# Changing a minibinder against a Planococcaceae effector binding domain

The target is a bacterial transcription activator effector binding domain-containing protein from Planococcaceae.

Target sequence: MPAHKSVTIRALVTRHTGIFQDYATIVPEKARSFMEKLQDTDYQAHVEVALFEPKSGIDHEEGHFYVGVLVSHQPPHPPAGMEYIEITRDYAFARGTTEEIGTLHEKLTNWMLDENLQFDLSGYIVEMYFPTETAEEVEIYLPVKTN

Starting binder: MSEIELNNELILELIKLLLKSGEKKMKVQIGDYTIRLFKFEDDDGITFVTIIEKKGGRPYLVPASEFLDEEEEEQ

Here is the predicted structure of the unmutated complex.
Amino acid sequence: MPAHKSVTIRALVTRHTGIFQDYATIVPEKARSFMEKLQDTDYQAHVEVALFEPKSGIDHEEGHFYVGVLVSHQPPHPPAGMEYIEITRDYAFARGTTEEIGTLHEKLTNWMLDENLQFDLSGYIVEMYFPTETAEEVEIYLPVKTN
Amino acid sequence: MSEIELNNELILELIKLLLKSGEKKMKVQIGDYTIRLFKFEDDDGITFVTIIEKKGGRPYLVPASEFLDEEEEEQ
């Protein structure tokens, strides 16, 4: 069920750039590399996260993104090559299965239209990946303008 | 390959169609792609959110304010 609330996201991540059309390939690759590096640390993480700069116009072909894991608090010293980010913002969000992520994006965006919520191009699009016993689930967070 | 590659020109033409239609959203099947467009309007202008899903691939979200140029809307 879609919802709208203020959310604080705390994550340990690495920053990357790429052409938006290539994200389906490069984002999983960078996430896999992040998790390999994380295995050399003391961190125990269960929820992977990706944060995406929105494409702000037709000529904006390359953006930046982050891959990493959610953390409960700011680490005193992020591991080498990693950084801590903390974002507090109004979000519209919904949860579903990763296999149906396209339908989930559509459902959430439709819900934003119906609720008269405006997309905030200054915020990151966030996807959180939750392993379950049966399937990987995803939560999608779309940034919403505050009035 | 008979694939239609998504490019800026194609997305722009779909945005123009949505604008002319007066609708808030549209869904188009082009080759292996399902493209959904949504039009958001506020006092800052118009933002288009584009969801692109290739058959067998992961969808990606491409929000863009393709027509922030107010001169085109005044015609």
């Amino acid at each position: 069920m879609p919802a709208h609330k203020s959310v604080t996201i705390r994550a340990l991540v690495t920053r990357h750039t790429g052409i938006f059309q290539d994200y389906a390939t490069i984002v999983p690759e960078k996430a896999r590399s992040f998790m390999e590096k994380l295995q050399d640390t003391d961190y125990q993480a269960h929820v992977e996260v990706a944060l995406f700069e929105p494409k702000s116009g037709i000529d904006h072909e390359e953006g930046h993104f982050y891959v990493g894991v959610l953390v409960s608090h700011q680490p005193p010293h992020p591991p080498a090559g990693m950084e801590y980010i903390e974002i507090t913002r109004d979000y519209a969000f919904a949860r579903g299965t990763t296999e149906e992520i396209g339908t989930l994006h559509e459902k959430l965006t439709n819900w934003m239209l119906d609720e008269n919520l405006q997309f905030d191009l200054s915020g990151y699009i966030v996807e959180m990946y939750f392993p379950t016993e049966t399937a990987e689930e995803v939560e999608i967070y779309l940034p919403v303008k505050t009035n | 390959m008979s694939e239609i590659e998504l490019n800026n020109e194609l997305i722009l033409e779909l945005i123009k169609l949505l604008l002319k239609s007066g609708e808030k959203k549209m869904k188009v099947q082009i080759g292996d792609y399902t493209i959904r467009l949504f039009k958001f309007e506020d006092d800052d202008g118009i933002t288009f959110v584009t969801i692109i899903e290739k058959k067998g691939g992961r969808p990606y979200l491409v929000p863009a304010s393709e027509f922030l140029d107010e001169e085109e809307e005044e015609q």

All structures and binding effects here come from computation, not measurement.

## Step 1: D42L/E66D

Binder D42 rests against target Q118 and forms a salt bridge with K145, while binder E66 has no lasting contact. Does D42L/E66D weaken binding relative to the reference, the best design so far?

Yes, predicted binding is weaker. L42 keeps target Q118 but cannot pair with K145, and binder D44 loses its bridge to that lysine too. Lost charge pairing may contribute, though the contacts do not establish the cause.

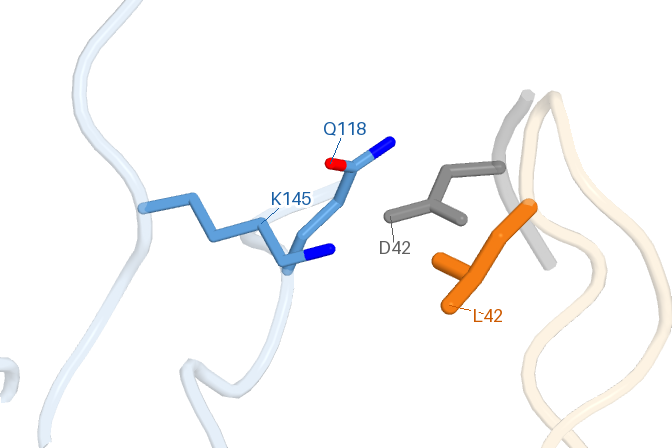
D42L beside target Q118 and K145, with the old side chain gray, the new one orange and target residues blue. These views use one predicted model apiece and draw its polar contacts as dashes; the text follows the consensus of the predictions, so the two can differ.

## Step 2: K25N/I51K/L61W

Binder K25 hydrogen-bonds to target N110, I51 lies against target H105 and E106, and L61 against target H105, F119 and I125. Might you tell me whether K25N/I51K/L61W makes a weaker binder?

Much weaker, by prediction, and the binder cannot be placed reliably. A partly buried charge at 51 or crowding at 61 could be responsible, as could the shorter side chain at 25.

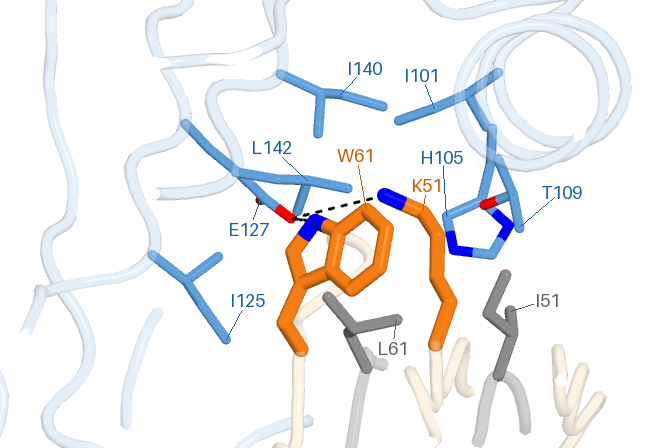
L61W and I51K among target H105, T109, I125 and L142.

## Step 3: R58I/V62Y

Binder R58 only grazes target A24, T98 and Y129, and V62 leans on target K55. Judge R58I/V62Y: does binding drop?

No, predicted binding holds about steady, and the reference stays. Neither new residue keeps a stable contact, suggesting that the old ones contribute little in this design.

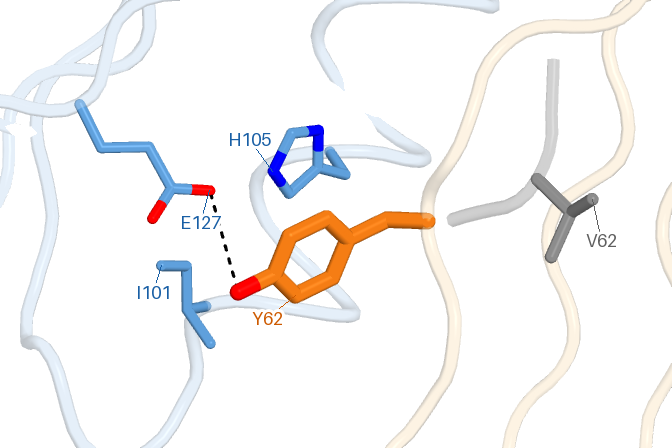
V62Y with target I101, H105 and E127, the old binder laid onto the new pose.

## Step 4: L12I/F40K/E41D

Binder F40 sits against target T109, M112 and L113, while L12 and E41 brush target I58 and Q118, respectively. Would binding be better or worse after L12I/F40K/E41D?

Far worse, the model suggests, with no dependable bound arrangement. F40K is the likeliest cause, since it puts a charge on a largely hydrophobic patch, whereas the other changes are conservative.

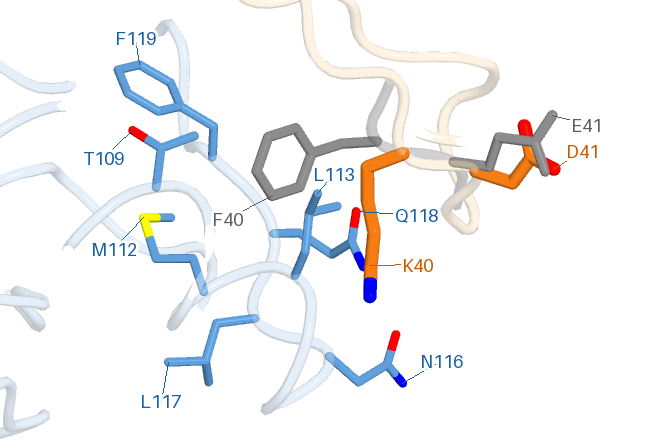
F40K and E41D near target M112, L113 and Q118, the variant laid onto the earlier design's pose.

## Step 5: F38L/T47Y/A64N

Binder F38 covers target T109, N110 and L113, T47 touches target L121, and A64 shares a backbone hydrogen bond with target K55. Compare F38L/T47Y/A64N with the reference: which binds more tightly?

The reference is predicted to, and the variant's position is uncertain. Leucine may cover the target helix less fully than a ring, or tyrosine may be too bulky at 47.

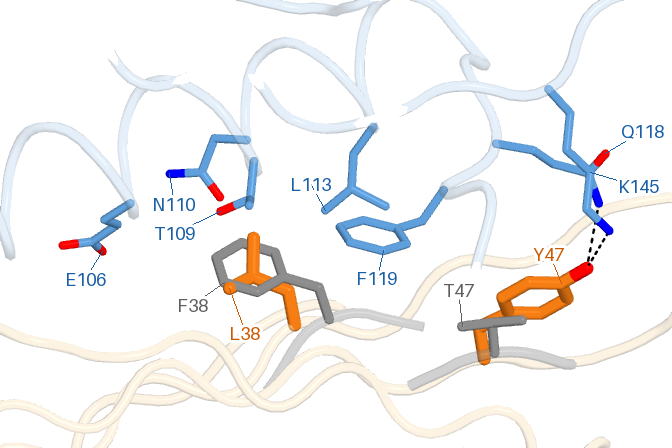
F38L and T47Y with target T109, N110, L113 and F119.

## Step 6: L6I/K39R/I51V

Binder I51 contacts target H105 and E106, K39 skims target L113, and L6 has no regular partner. Does L6I/K39R/I51V make a weaker binder?

Yes, weaker in the prediction. V51 keeps target H105 but loses E106, while I6 and R39 make only faint contact. Valine is probably too short here, and new hydrogen bonds elsewhere do not compensate.

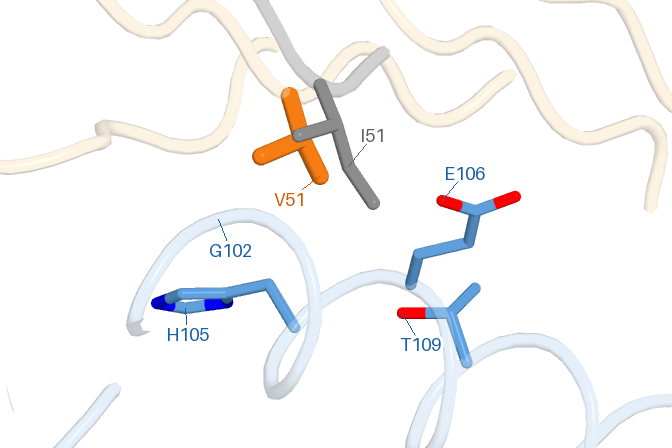
I51V beside target H105, E106 and T109.

## Step 7: K24R/P63E/E66M

Binder P63 nestles against target P54, F119 and I125, K24 grazes target L113, and E66 has no lasting contact. I wonder whether K24R/P63E/E66M weakens binding?

Not weaker, just about equivalent as modelled, so the reference stays. E63 gives up the proline's packing, but M66 reaches target F119 and L121, and R24 hydrogen-bonds to the backbone of target L113. Gains and losses may cancel.

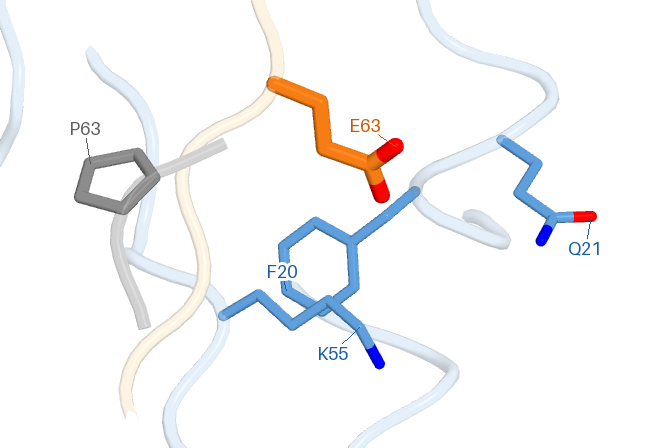
P63E with target F20, Q21 and K55, the old binder laid onto the new pose.

## Step 8: F40Y/D44E/P63A

Binder F40 lies on target T109, M112 and L113, D44 pairs with target K145, and P63 meets target P54, F119 and I125. Judge F40Y/D44E/P63A: does binding drop?

Yes, predicted binding drops, and no trustworthy complex emerges. Tyrosine's hydroxyl may suit the hydrophobic patch poorly, much like lysine in step 4. Alanine also removes proline's rigidity, so the blame cannot be assigned.

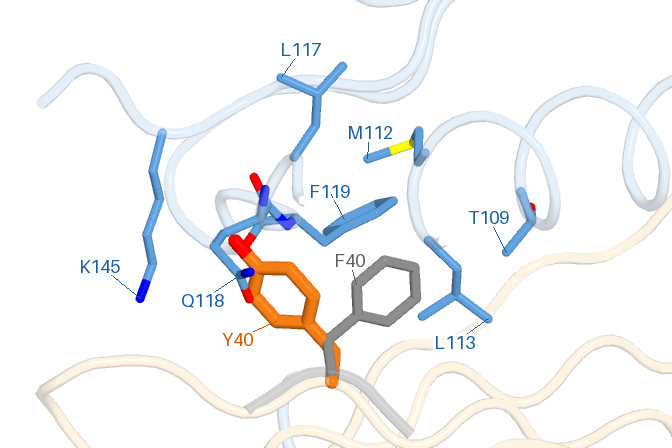
F40Y near target T109, M112 and L113, the variant laid onto the earlier design's pose.

## Step 9: I51L/Y60E

Binder I51 rests on target H105 and E106, while Y60 makes no consistent contact. Would I51L/Y60E bind better or worse?

Better, by prediction, and this becomes the reference. L51 keeps both partners, and E60 forms a salt bridge with target K55. That pairing, leucine's different branching, or both may help. Binder D42 and D44 lose their bridges to target K145, so those appear dispensable.

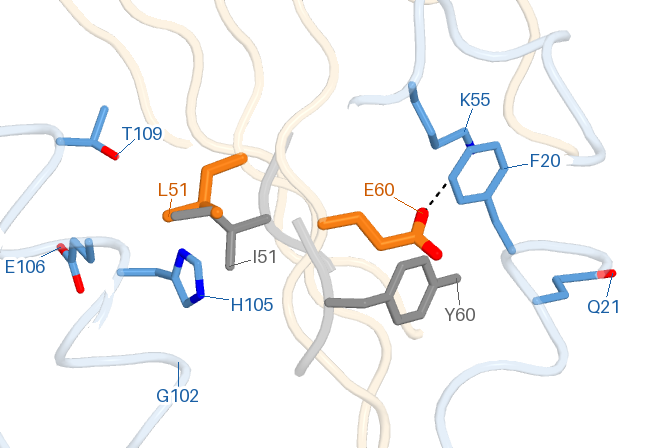
I51L and Y60E with target K55, H105 and E106.

## Step 10: D42P/E60K/L61F

Binder D42 touches target Q118, E60 pairs with target K55, and L61 now meets target F119 and L142. Which binds more tightly, D42P/E60K/L61F or the reference?

The reference, by a wide predicted margin, and the variant's placement is unreliable. K60 would face a like charge, and a ring at 61 may crowd the site, as suspected in step 2. Proline could also distort its loop.

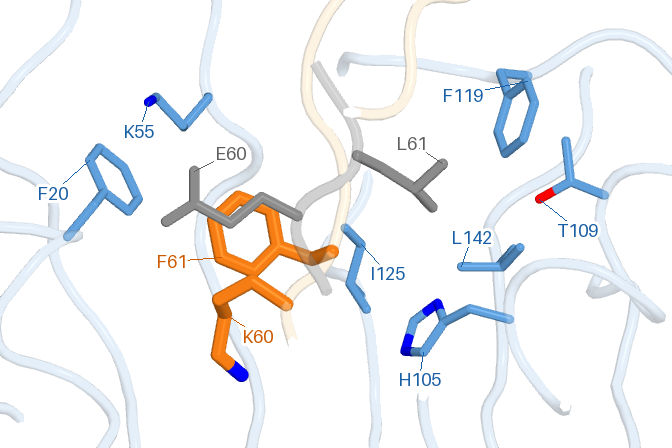
L61F and E60K near target K55, F119 and L142, the variant laid onto the earlier design's pose.

## Step 11: E53W/G57Q/V62I

Binder E53 scarcely reaches target G102, binder G57 has no steady partner, and V62 lies against target K55 and G57. Does E53W/G57Q/V62I weaken binding?

No, predicted binding is much stronger, and all three changes carry forward. W53 spreads over target G102, T103 and E106, I62 keeps valine's partners, and Q57 makes only slight contact. Binder K27 also gains a salt bridge with target E106. Tryptophan plausibly helps by filling the space over the glycine and removing an acid near E106, though it is not tested alone.

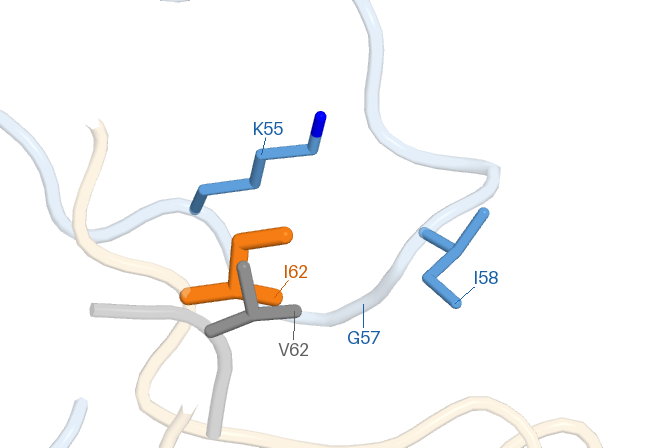
V62I against target K55, G57 and I58.

## Step 12: R36F/K55N/R58H

In this reference, binder R36, K55 and R58 form salt bridges with target E106, E100 and E127, respectively, and R58 also lies on target F52. Could you tell me whether R36F/K55N/R58H makes a weaker binder?

Yes, far weaker in the model. F36 still touches target E106 and H58 hydrogen-bonds to E127, but N55 loses contact. All these salt bridges vanish, along with binder K27's, suggesting that this acidic face favors positive partners.

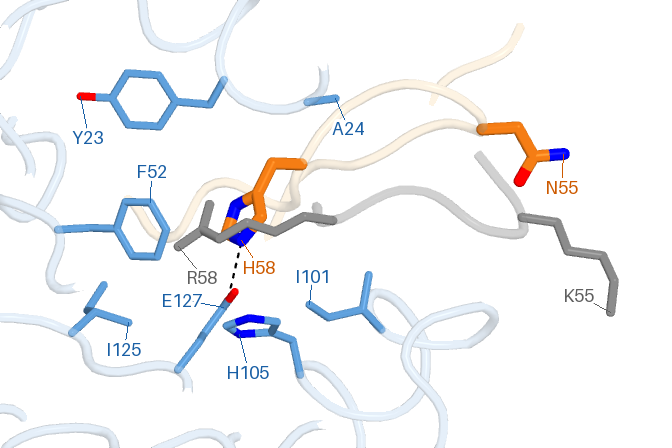
R58H and K55N with target F52, I101 and E127.

## Step 13: N8D/L51V

Binder N8 rests on target I58, and L51 on target H105 and E106. Judge N8D/L51V: does binding drop?

Yes, predicted binding drops sharply. D8 keeps target I58 but brings negative charge close to target E61. V51 trades leucine's partners for target T109, and binder K27 loses its salt bridge. Repulsion and, as in step 6, valine's short reach are both plausible causes.

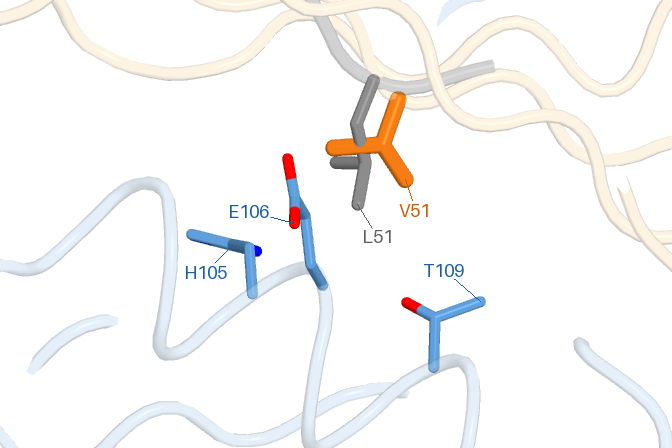
L51V beside target H105, E106 and T109.

## Step 14: K27N/K39L/D69H

Binder K27 pairs with target E106, K39 brushes target L113, and D69 has no stable contact. Would K27N/K39L/D69H bind better or worse?

Much worse, according to the prediction. N27 loses contact, while L39 and H69 remain as peripheral as the residues they replace. The missing salt bridge is the most likely explanation, since asparagine is short and neutral.

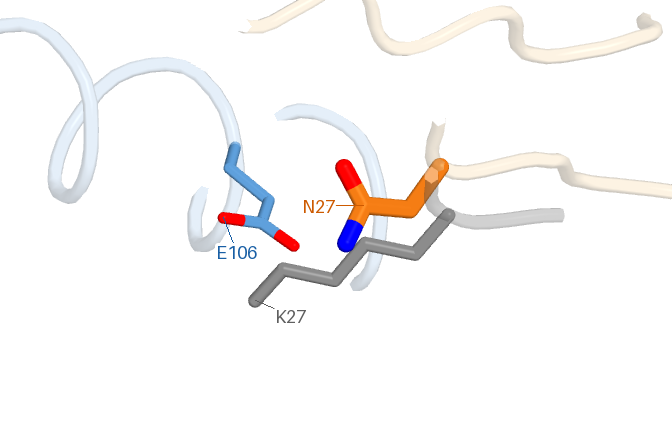
K27N and target E106.

## Step 15: L51I/W53E/I62V

Binder L51 touches target H105 and E106, W53 covers target G102, T103 and E106, and I62 meets target K55 and G57. Compare L51I/W53E/I62V, which restores the starting residues there, with the reference: which binds more tightly?

The reference is predicted to, by far. I51 keeps its partners, but E53 only grazes target G102 and V62 loses target G57. Binder K27 and E60 also lose their salt bridges. Removing tryptophan's broad surface probably accounts for part of the decline.

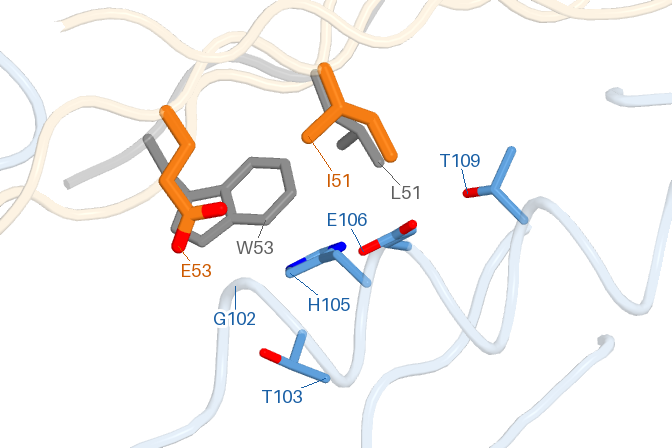
L51I and W53E along target G102, T103, H105 and E106.

## Step 16: F38R/G56F/D69A

Binder F38 lies against target T109 and N110, G56 skims target E99, and D69 has no regular partner. Does F38R/G56F/D69A make a weaker binder?

Yes, a much weaker one by prediction, with no reliable docking position. As in step 5, losing the ring at 38 may matter. Replacing a flexible loop glycine could also strain the binder.

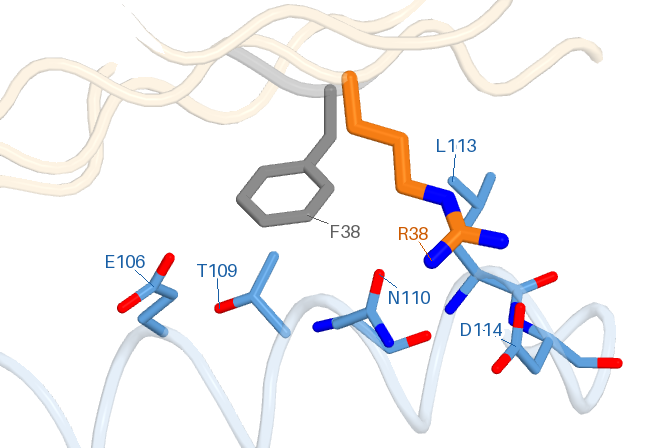
F38R near target T109, N110 and L113, the variant laid onto the earlier design's pose.

## Step 17: L12Y/D42G/S65Q

Binder L12 touches target I58, D42 contacts target Q118 and again pairs with K145, and S65 has no lasting contact. Might L12Y/D42G/S65Q weaken binding?

Not weaker but stronger, the model indicates, and these changes are kept. Y12 lies against target I58 and D59 and hydrogen-bonds to D59. Q65 rests on target I58 and hydrogen-bonds to its backbone. This fuller grip on the loop probably outweighs the salt bridge that G42 gives up.

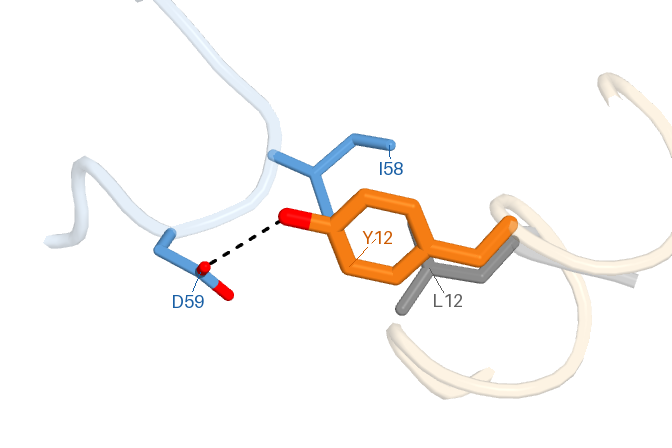
L12Y beside target I58 and D59.

## What this target wants from a binder

The best design combines steps 9, 11 and 17. It is predicted to bind far better than the start, with a confidently modelled interface.

Final binder: MSEIELNNELIYELIKLLLKSGEKKMKVQIGDYTIRLFKFEGDDGITFVTLIWKKGQRPELIPAQEFLDEEEEEQ

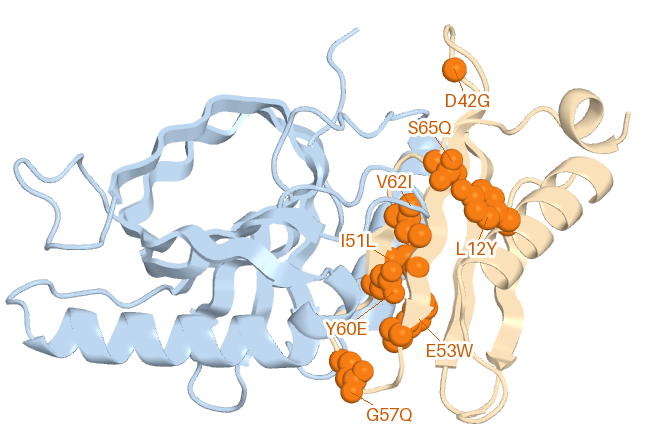
The whole final complex, with the target pale blue, the binder pale orange and side chains that differ from the start as orange spheres.

Because changes come in groups, each preference is an inference. Along the target helix from G102 to L113, the predictions favor hydrophobic cover: phenylalanine at binder positions 38 and 40, leucine at 51 and tryptophan at 53. Leucine also suits binder position 61, near target I125.

They favor complementary charges too, with binder K27 and R36 facing target E106, binder R58 facing target E127, and binder E60 facing target K55. Pairing with target K145 appears optional.

At the target loop around I58 and D59, they favor side chains that both pack and hydrogen-bond, namely binder N8, Y12 and Q65, with I62 adding nonpolar contact.

On the binder, the predictions argue against charges at 38 and 40, a hydroxyl on the ring at 40, valine or lysine at 51, and aromatic bulk at 61. They also disfavor an acid at 8, lysine at 60, and removing the positive charges that face the target's glutamates.